# Reshaping a nanobody's loops against a HipA N-terminal domain

The target is a HipA N-terminal subdomain 1 domain-containing protein from Bacteroidota, possibly just one domain of it.

Target sequence: MLKFVKKLWKPESQQTIHAPQDVSANFKLTWRTLEIGTLSLKDGKWSFKYSDAFKKQDIIKPLPDFPDIDKVYNSDELYPFFVLRLPGTGQPKVKETIEKEKIDPDNEAELLRRFGKRTIANSFILQYV

Starting nanobody: QVQLQESGGGLVQPGGSLRLSCAASGTTISTSVLGWYRQAPGKERELVASIFGNGDTEYAESVEGRFTISRDNVKNTLYLQMNSLKPEDTAMYYCRDEFYGSWGQGTQVTVSS

Predicted starting complex, target first:
Amino acid sequence: MLKFVKKLWKPESQQTIHAPQDVSANFKLTWRTLEIGTLSLKDGKWSFKYSDAFKKQDIIKPLPDFPDIDKVYNSDELYPFFVLRLPGTGQPKVKETIEKEKIDPDNEAELLRRFGKRTIANSFILQYV
Amino acid sequence: QVQLQESGGGLVQPGGSLRLSCAASGTTISTSVLGWYRQAPGKERELVASIFGNGDTEYAESVEGRFTISRDNVKNTLYLQMNSLKPEDTAMYYCRDEFYGSWGQGTQVTVSS
Repeated sequence: MLKFVKKLWKPESQQTIHAPQDVSANFKLTWRTLEIGTLSLKDGKWSFKYSDAFKKQDIIKPLPDFPDIDKVYNSDELYPFFVLRLPGTGQPKVKETIEKEKIDPDNEAELLRRFGKRTIANSFILQYV
Repeated sequence: QVQLQESGGGLVQPGGSLRLSCAASGTTISTSVLGWYRQAPGKERELVASIFGNGDTEYAESVEGRFTISRDNVKNTLYLQMNSLKPEDTAMYYCRDEFYGSWGQGTQVTVSS
């Protein structure tokens, strides 16, 4: 009992909540008509890799967050580049949508799927696949 | 956080020239796609020129041959050289980082006799 309660009490300012282990998701990142890469979630790990199409062009340099075009990036936490697409779940309209659609507010992949396709912060499109 | 500051606008006679500058911070402009946009009163904001990561450029048909976009990676600054200015070039000019969606505050260009 005490161990379970301590596990539940993690200060938001100290750690990011991870997606549940049994969630899997795949997202395609695009800019205009160019496929940039794939953001994936599996077994509690986020990964990002560039597409073959991106690797074969030289008009667009690699994103600063992912400077190595041949690397498969892995992280226990959603990359900052994508975090900006997560909604403020305290906003009334967002909270209402989460409740109506039975979205798990602790599931970053569901939040990205519902709210994360477009952002005013950049021109990339993140599409759930 | 990406911040952009435009400068170099002003009043100029038709046929004149201006060079706009856009100082960037919080980003490295050499790895992004950058653009100049303009908005005349009562019109939608329109793309004027773009410069890509590899240095390739694109121009709106209305300014091609008269405007030149360039960047200085050492100063982290984007430029728009505007030659042979026409009254229809009168607008508020904005720079934008196309990847991160940041806008500058704008600089006014007025072409009037």

Numbering runs sequentially along each chain and follows no antibody scheme. The site comprises the target's Trp31, on a strand, and its loop residues Arg32, Asp58 to Asp65 and Ile120 to Phe124.

At the start, the nanobody's Val33 in CDR1 rests on the target's Trp31. CDR2 forms backbone hydrogen bonds with the target's Ile59, while Phe99 in CDR3 sits against its Trp31, Ile60, Leu63 and Phe124.

Every structure here, like every gain, loss or tie, is computed rather than measured. Each candidate is compared with the baseline, the best design so far, and changes are always to the nanobody.

## Candidate 1: Asn54 to Arg

Changing Asn54 to Arg in CDR2 is predicted to be harmful. Asn54 lies against the target's Asp58 and Ile59, with a backbone hydrogen bond to the latter. Arginine might seem a good partner for Asp58, but this candidate has no reliable pose, so contacts cannot explain the loss.

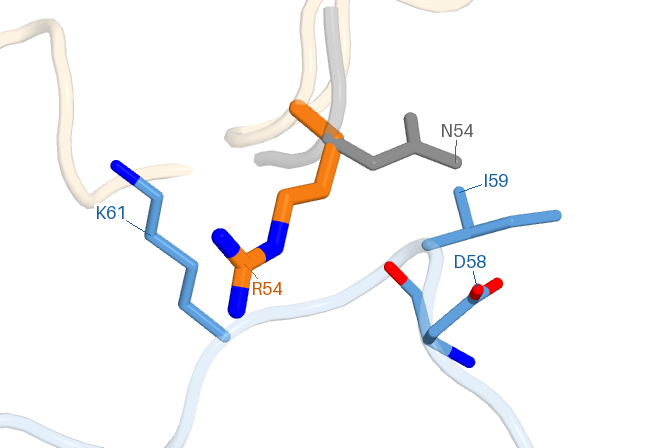
Asn54 to Arg beside the target's Asp58, Ile59 and Lys61, with the old side chain gray, the new one orange and target residues blue. Only one of the repeated predictions is pictured each time, with dashes for its possible hydrogen bonds; the text follows the consensus of the predictions, so the two can differ.

## Candidate 2: Ile29 to Val, Val33 to Leu, Phe52 to Asp

With Ile29 to Val and Val33 to Leu in CDR1, plus Phe52 to Asp in CDR2, predicted binding is weaker. Ile29 has no steady contact, but Val33 touches the target's Trp31, and Phe52 covers both Trp31 and Ile59. A charge may suit that greasy surface poorly, though three changes and an uncertain pose leave the cause open.

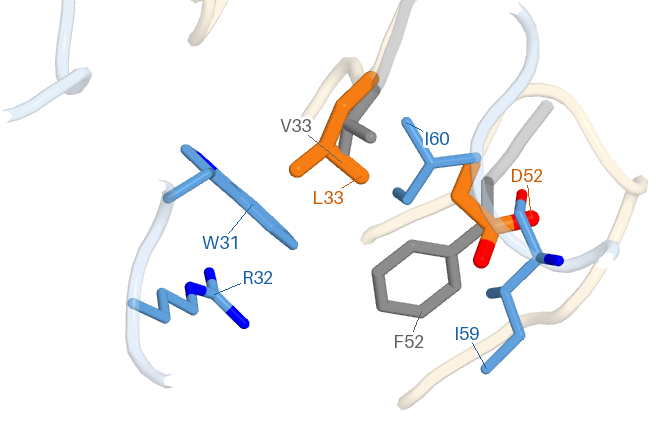
Phe52 to Asp and Val33 to Leu, laid onto the baseline's pose near the target's Trp31, Arg32, Ile59 and Ile60.

## Candidate 3: Ser30 to Phe, Thr31 to Ser, Asn54 to Ser

Ser30 to Phe, Thr31 to Ser and Asn54 to Ser are together predicted to be harmful. The two CDR1 residues only graze the target around Lys61, and no dependable pose emerges after the changes. Serine may offer the target's Asp58 and Ile59 less surface than Asn54 does, but its effect is not isolated.

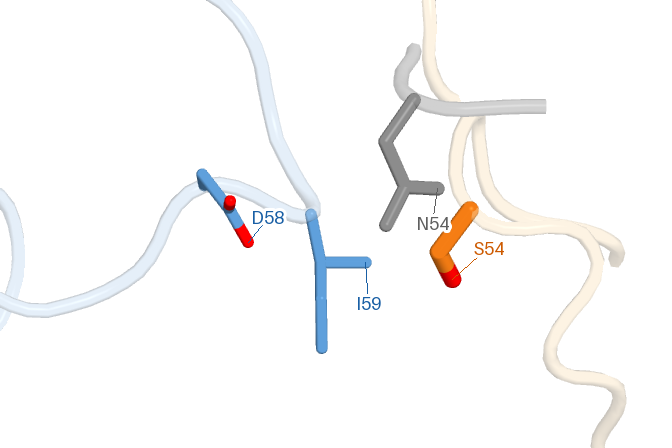
Asn54 to Ser next to the target's Asp58 and Ile59.

## Candidate 4: Asp56 to Ile

Swapping Asp56 to Ile in CDR2 is predicted to be harmless, with no clear gain. Aspartate makes no lasting contact, and isoleucine just brushes the target's Ile59, perhaps too lightly to matter. The baseline keeps Asp56.

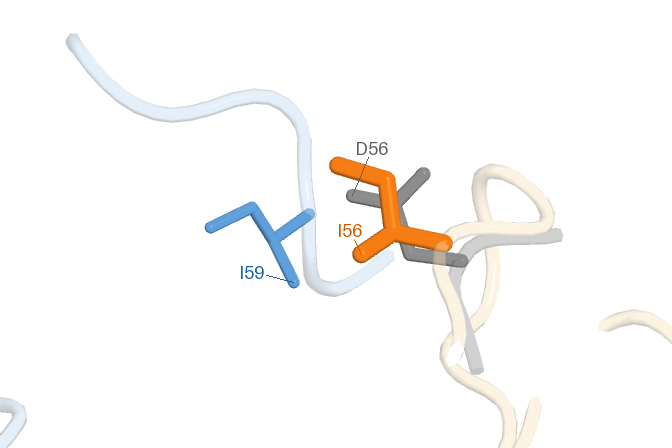
Asp56 to Ile near the target's Ile59.

## Candidate 5: Thr31 to Val, Gly53 to Pro, Gly101 to Ala

Predicted binding is weaker with Thr31 to Val, Gly53 to Pro and Gly101 to Ala, one change in each CDR. In the baseline, Gly53 and Gly101 form backbone hydrogen bonds with the target's Ile59 and Ala121, respectively. Proline restricts the backbone and lacks an amide hydrogen, making it a plausible culprit, but there is no trustworthy pose to check.

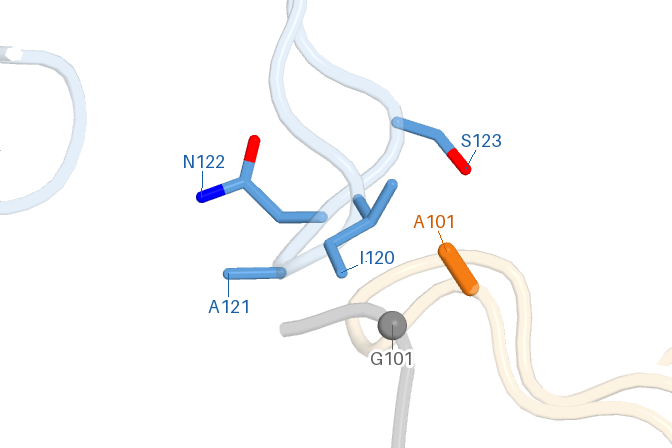
Gly101 to Ala alongside the target's Ile120, Ala121, Asn122 and Ser123.

## Candidate 6: Ile29 to Leu, Val33 to Pro, Phe52 to Tyr

Ile29 to Leu, Val33 to Pro and Phe52 to Tyr are predicted to be helpful as a set. Leu29 still makes no steady contact, and Pro33 takes over valine's place on the target's Trp31. Tyr52 keeps the target's Ile59 but loses Trp31, which gains a backbone hydrogen bond from the nanobody's Glu98.

Proline may steady the loop while keeping a nonpolar contact, though no single change can claim the credit. All three enter the baseline.

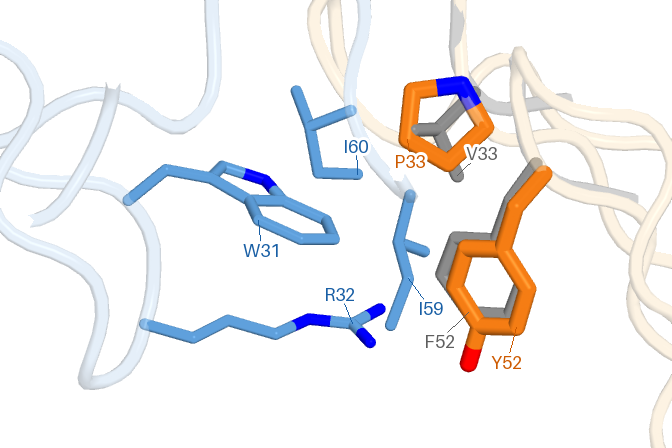
Phe52 to Tyr and Val33 to Pro near the target's Trp31, Arg32, Ile59 and Ile60.

## Candidate 7: Asn54 to Arg

On this baseline, Asn54 to Arg gives stronger predicted binding. Arginine retains the contacts with the target's Asp58 and Ile59, including the backbone hydrogen bond. Nearby, the nanobody's Ser30 gains a backbone hydrogen bond to the target's Lys61, its Thr31 meets Pro64, and its Asp56 settles against Ile59.

The same change was unfavorable in candidate 1, so its value appears to depend on the surrounding loops. Arg54 carries forward.

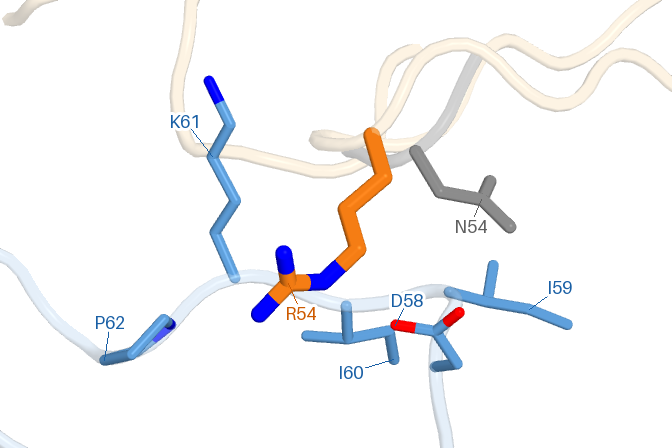
Asn54 to Arg beside the target's Asp58, Ile59, Ile60, Lys61 and Pro62.

## Candidate 8: Pro33 to Ser

Pro33 to Ser is predicted to be very harmful. Proline's ring rests on the target's Trp31, whereas the serine version finds no convincing pose. Since valine also makes that contact, a small polar side chain probably gives up useful nonpolar surface, and perhaps loop stiffness too.

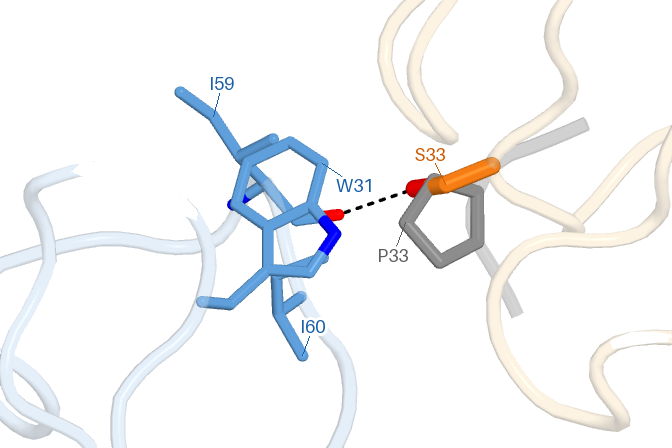
Pro33 to Ser near the target's Trp31, Ile59 and Ile60.

## Candidate 9: Gly53 to Asp, Phe99 to Asn, Tyr100 to Gly

Combining Gly53 to Asp with Phe99 to Asn and Tyr100 to Gly makes predicted binding much weaker. Two CDR3 rings disappear: Phe99 from the target's hydrophobic patch around Leu63 and Phe124, and Tyr100 from its Asn122. That lost surface is a likely cause, but the pose is unresolved and Asp53 may contribute.

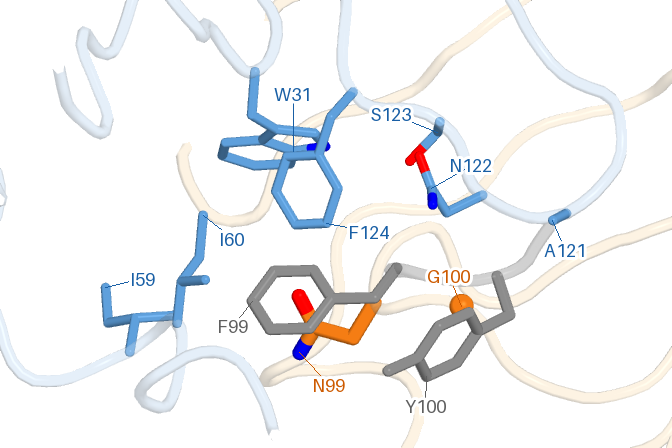
Phe99 to Asn and Tyr100 to Gly among the target's Trp31, Ile60, Asn122, Ser123 and Phe124.

## Candidate 10: Gly53 to Glu, Asp56 to Leu, Phe99 to Tyr

Gly53 to Glu, Asp56 to Leu and Phe99 to Tyr leave predicted binding about the same. Glu53 lies against the target's Ile60 and Lys61, hydrogen bonding to the latter's backbone, and Leu56 stays on Ile59. Tyr99 keeps most of phenylalanine's contacts but loses Ile60 and one hydrogen bond to Ser123.

CDR1 also lets go of its hydrogen bond to the target's Lys61 and its contact with Pro64. Gains and losses may cancel, and the baseline stands.

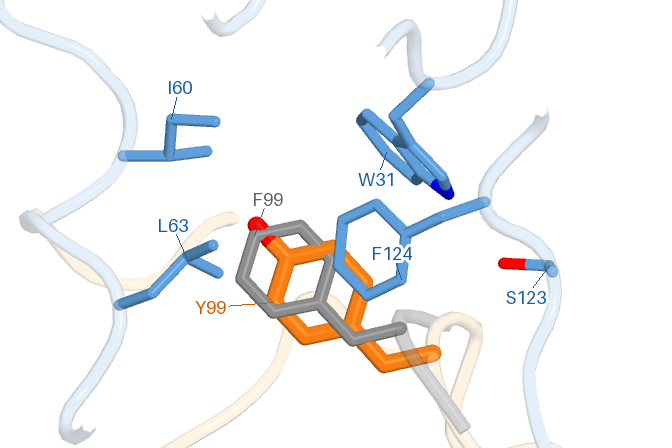
Phe99 to Tyr among the target's Trp31, Ile60, Leu63, Ser123 and Phe124.

## Candidate 11: Tyr52 to Phe, Asp56 to Ile, Phe99 to Trp

Predicted binding is stronger after Tyr52 to Phe, Asp56 to Ile and Phe99 to Trp. Phe52 reaches the target's Trp31 as well as Ile59 and Ile60, and Ile56 gives Ile59 a nonpolar partner. Trp99 meets the same four hydrophobic residues as phenylalanine, and its larger ring may cover them more fully.

Peripheral contacts shuffle: the nanobody's Gln1 gains a hydrogen bond to the backbone of the target's Ile120, while its Ser30 and Glu98 lose theirs to Lys61 and Trp31. All three changes are kept, with the credit shared.

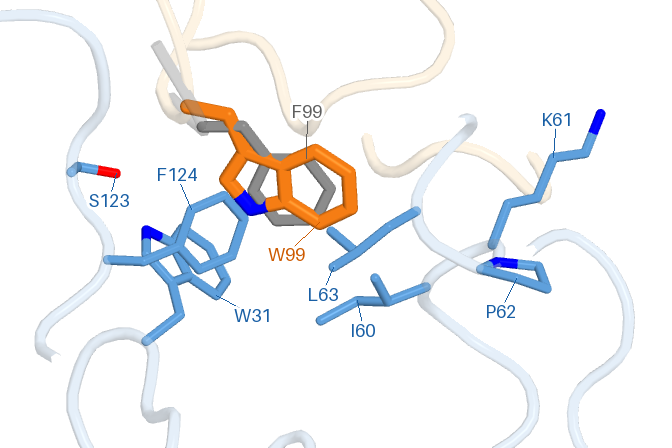
Phe99 to Trp among the target's Trp31, Ile60, Leu63, Ser123 and Phe124.

## Candidate 12: Gly53 to Glu, Arg54 to Ile, Trp99 to Met

Gly53 to Glu, Arg54 to Ile and Trp99 to Met are predicted to be very harmful together, and no clear pose remains. In this baseline Arg54 forms a salt bridge with the target's Asp58, which isoleucine cannot do, and flexible methionine lacks tryptophan's broad face. Glu53 was tolerated in candidate 10, so the other two changes are likelier causes.

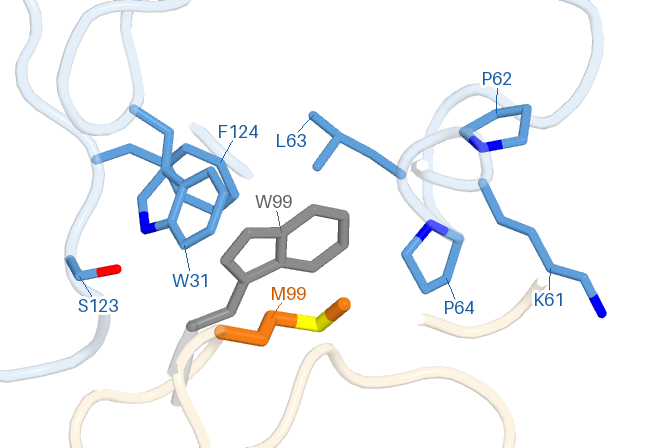
Trp99 to Met, laid onto the baseline's pose near the target's Trp31, Leu63, Ser123 and Phe124.

## Candidate 13: Arg54 to Asn, Ile56 to Asp, Trp99 to Phe

With Arg54 to Asn, Ile56 to Asp and Trp99 to Phe, predicted binding is far weaker. Asn54 loses the salt bridge to the target's Asp58, the contact with Lys61 and the backbone hydrogen bond to Ile59. Asp56 only skims Ile59, while Phe99 keeps tryptophan's partners. CDR2's looser hold may explain part of the drop.

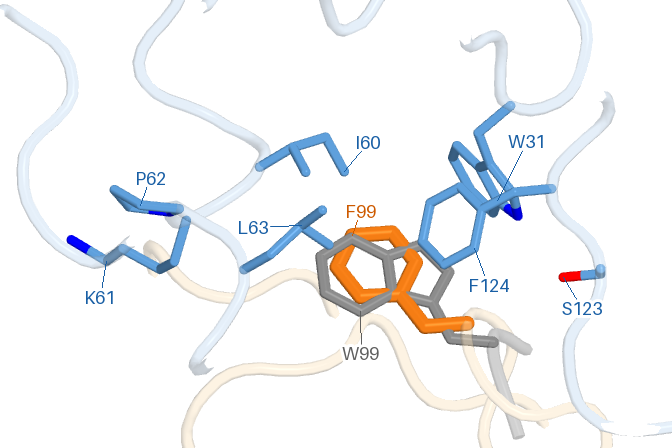
Trp99 to Phe near the target's Trp31, Ile60, Leu63, Ser123 and Phe124.

## Candidate 14: Thr31 to Tyr, Ile56 to Asp, Trp99 to Phe

Thr31 to Tyr, Ile56 to Asp and Trp99 to Phe give much weaker predicted binding. Each new residue keeps its predecessor's target partners, with Tyr31 on Lys61 and Asp56 on Ile59, so the contacts explain little. Candidates 13 and 14 share Asp56 and Phe99, which suggests that Ile56, Trp99 or both matter, perhaps through greater nonpolar surface.

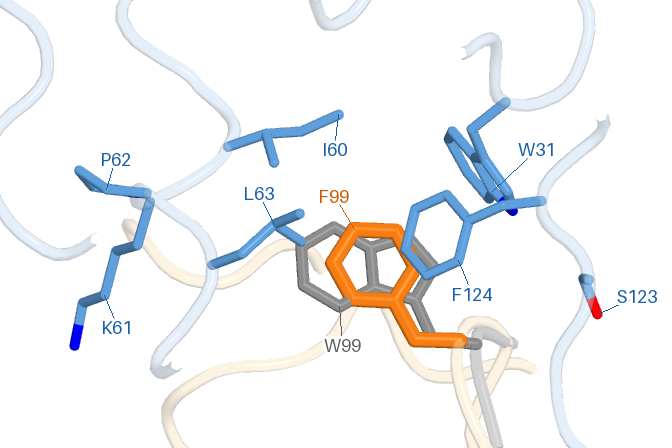
Trp99 to Phe beside the target's Trp31, Ile60, Leu63, Ser123 and Phe124.

## Candidate 15: Glu98 to Tyr

Glu98 to Tyr in CDR3 is predicted to be very harmful. Glutamate rests on the target's Trp31, forms a salt bridge with Arg32 and makes a backbone hydrogen bond to Ser123. The tyrosine version has no well-defined pose, plausibly because it loses the charge pair or crowds the site.

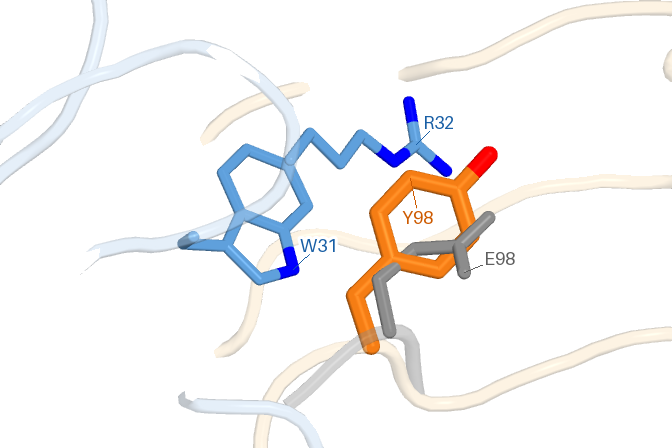
Glu98 to Tyr, laid onto the baseline's pose by the target's Trp31 and Arg32.

## Candidate 16: Gly101 to Leu

Gly101 to Leu in CDR3 is predicted to be helpful. Glycine has no steady contact in this baseline, whereas leucine lies against the target's Asn122 and Ser123, probably covering unused surface. The nanobody's Ser30 regains its hydrogen bond to the target's Lys61, and its Gln1 loses the one to Ile120. Leu101 joins the baseline.

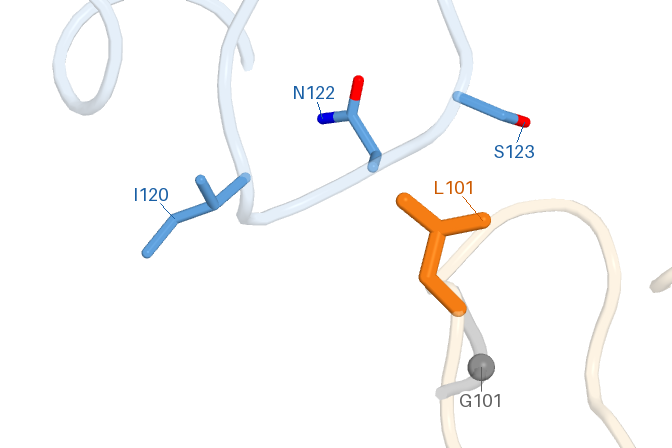
Gly101 to Leu next to the target's Ile120, Asn122 and Ser123.

## The best design

Candidate 16 is the best overall, with a confidently modelled interface and far stronger predicted binding than the start. It carries Leu29, Pro33, Arg54, Ile56, Trp99 and Leu101, with position 52 back at Phe.

Final nanobody: QVQLQESGGGLVQPGGSLRLSCAASGTTLSTSPLGWYRQAPGKERELVASIFGRGITEYAESVEGRFTISRDNVKNTLYLQMNSLKPEDTAMYYCRDEWYLSWGQGTQVTVSS

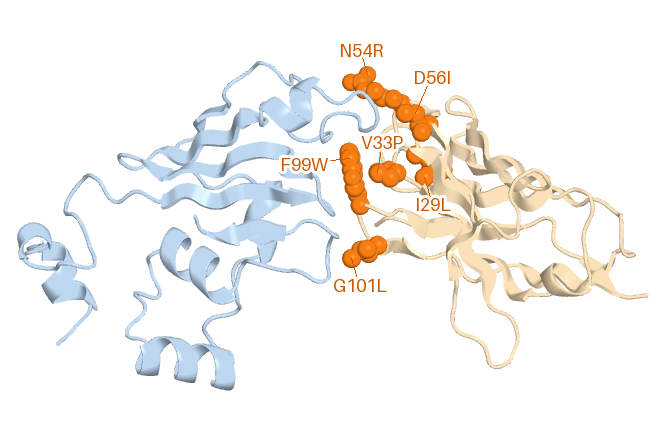
The final complex, with the target pale blue, the nanobody pale orange and side chains that differ from the start as orange spheres.

## What this target wants

The predictions favor a nonpolar center. That means a large aromatic at nanobody position 99, Trp in the best design, against the target's Trp31, Ile60, Leu63 and Phe124. Pro33 and Phe52 add cover on the target's Trp31, and Phe52 and Ile56 flank its Ile59, although Ile56 alone was neutral early on.

Around that center, they favor Glu98 opposite the target's Arg32 and, once the neighboring loops suit it, Arg54 opposite its Asp58. Tyr100 and Leu101 cover the target's Asn122, with Leu101 also reaching Ser123. Backbone hydrogen bonds to the target's Ile59, Lys61 and Ser123 complete the modelled interface.

The clearest things to avoid are Ser at nanobody position 33 and Tyr at 98, each predicted to be very harmful alone. Nonaromatic residues at 52 or 99 and Pro at 53 also look unfavorable, though they appear only alongside other changes.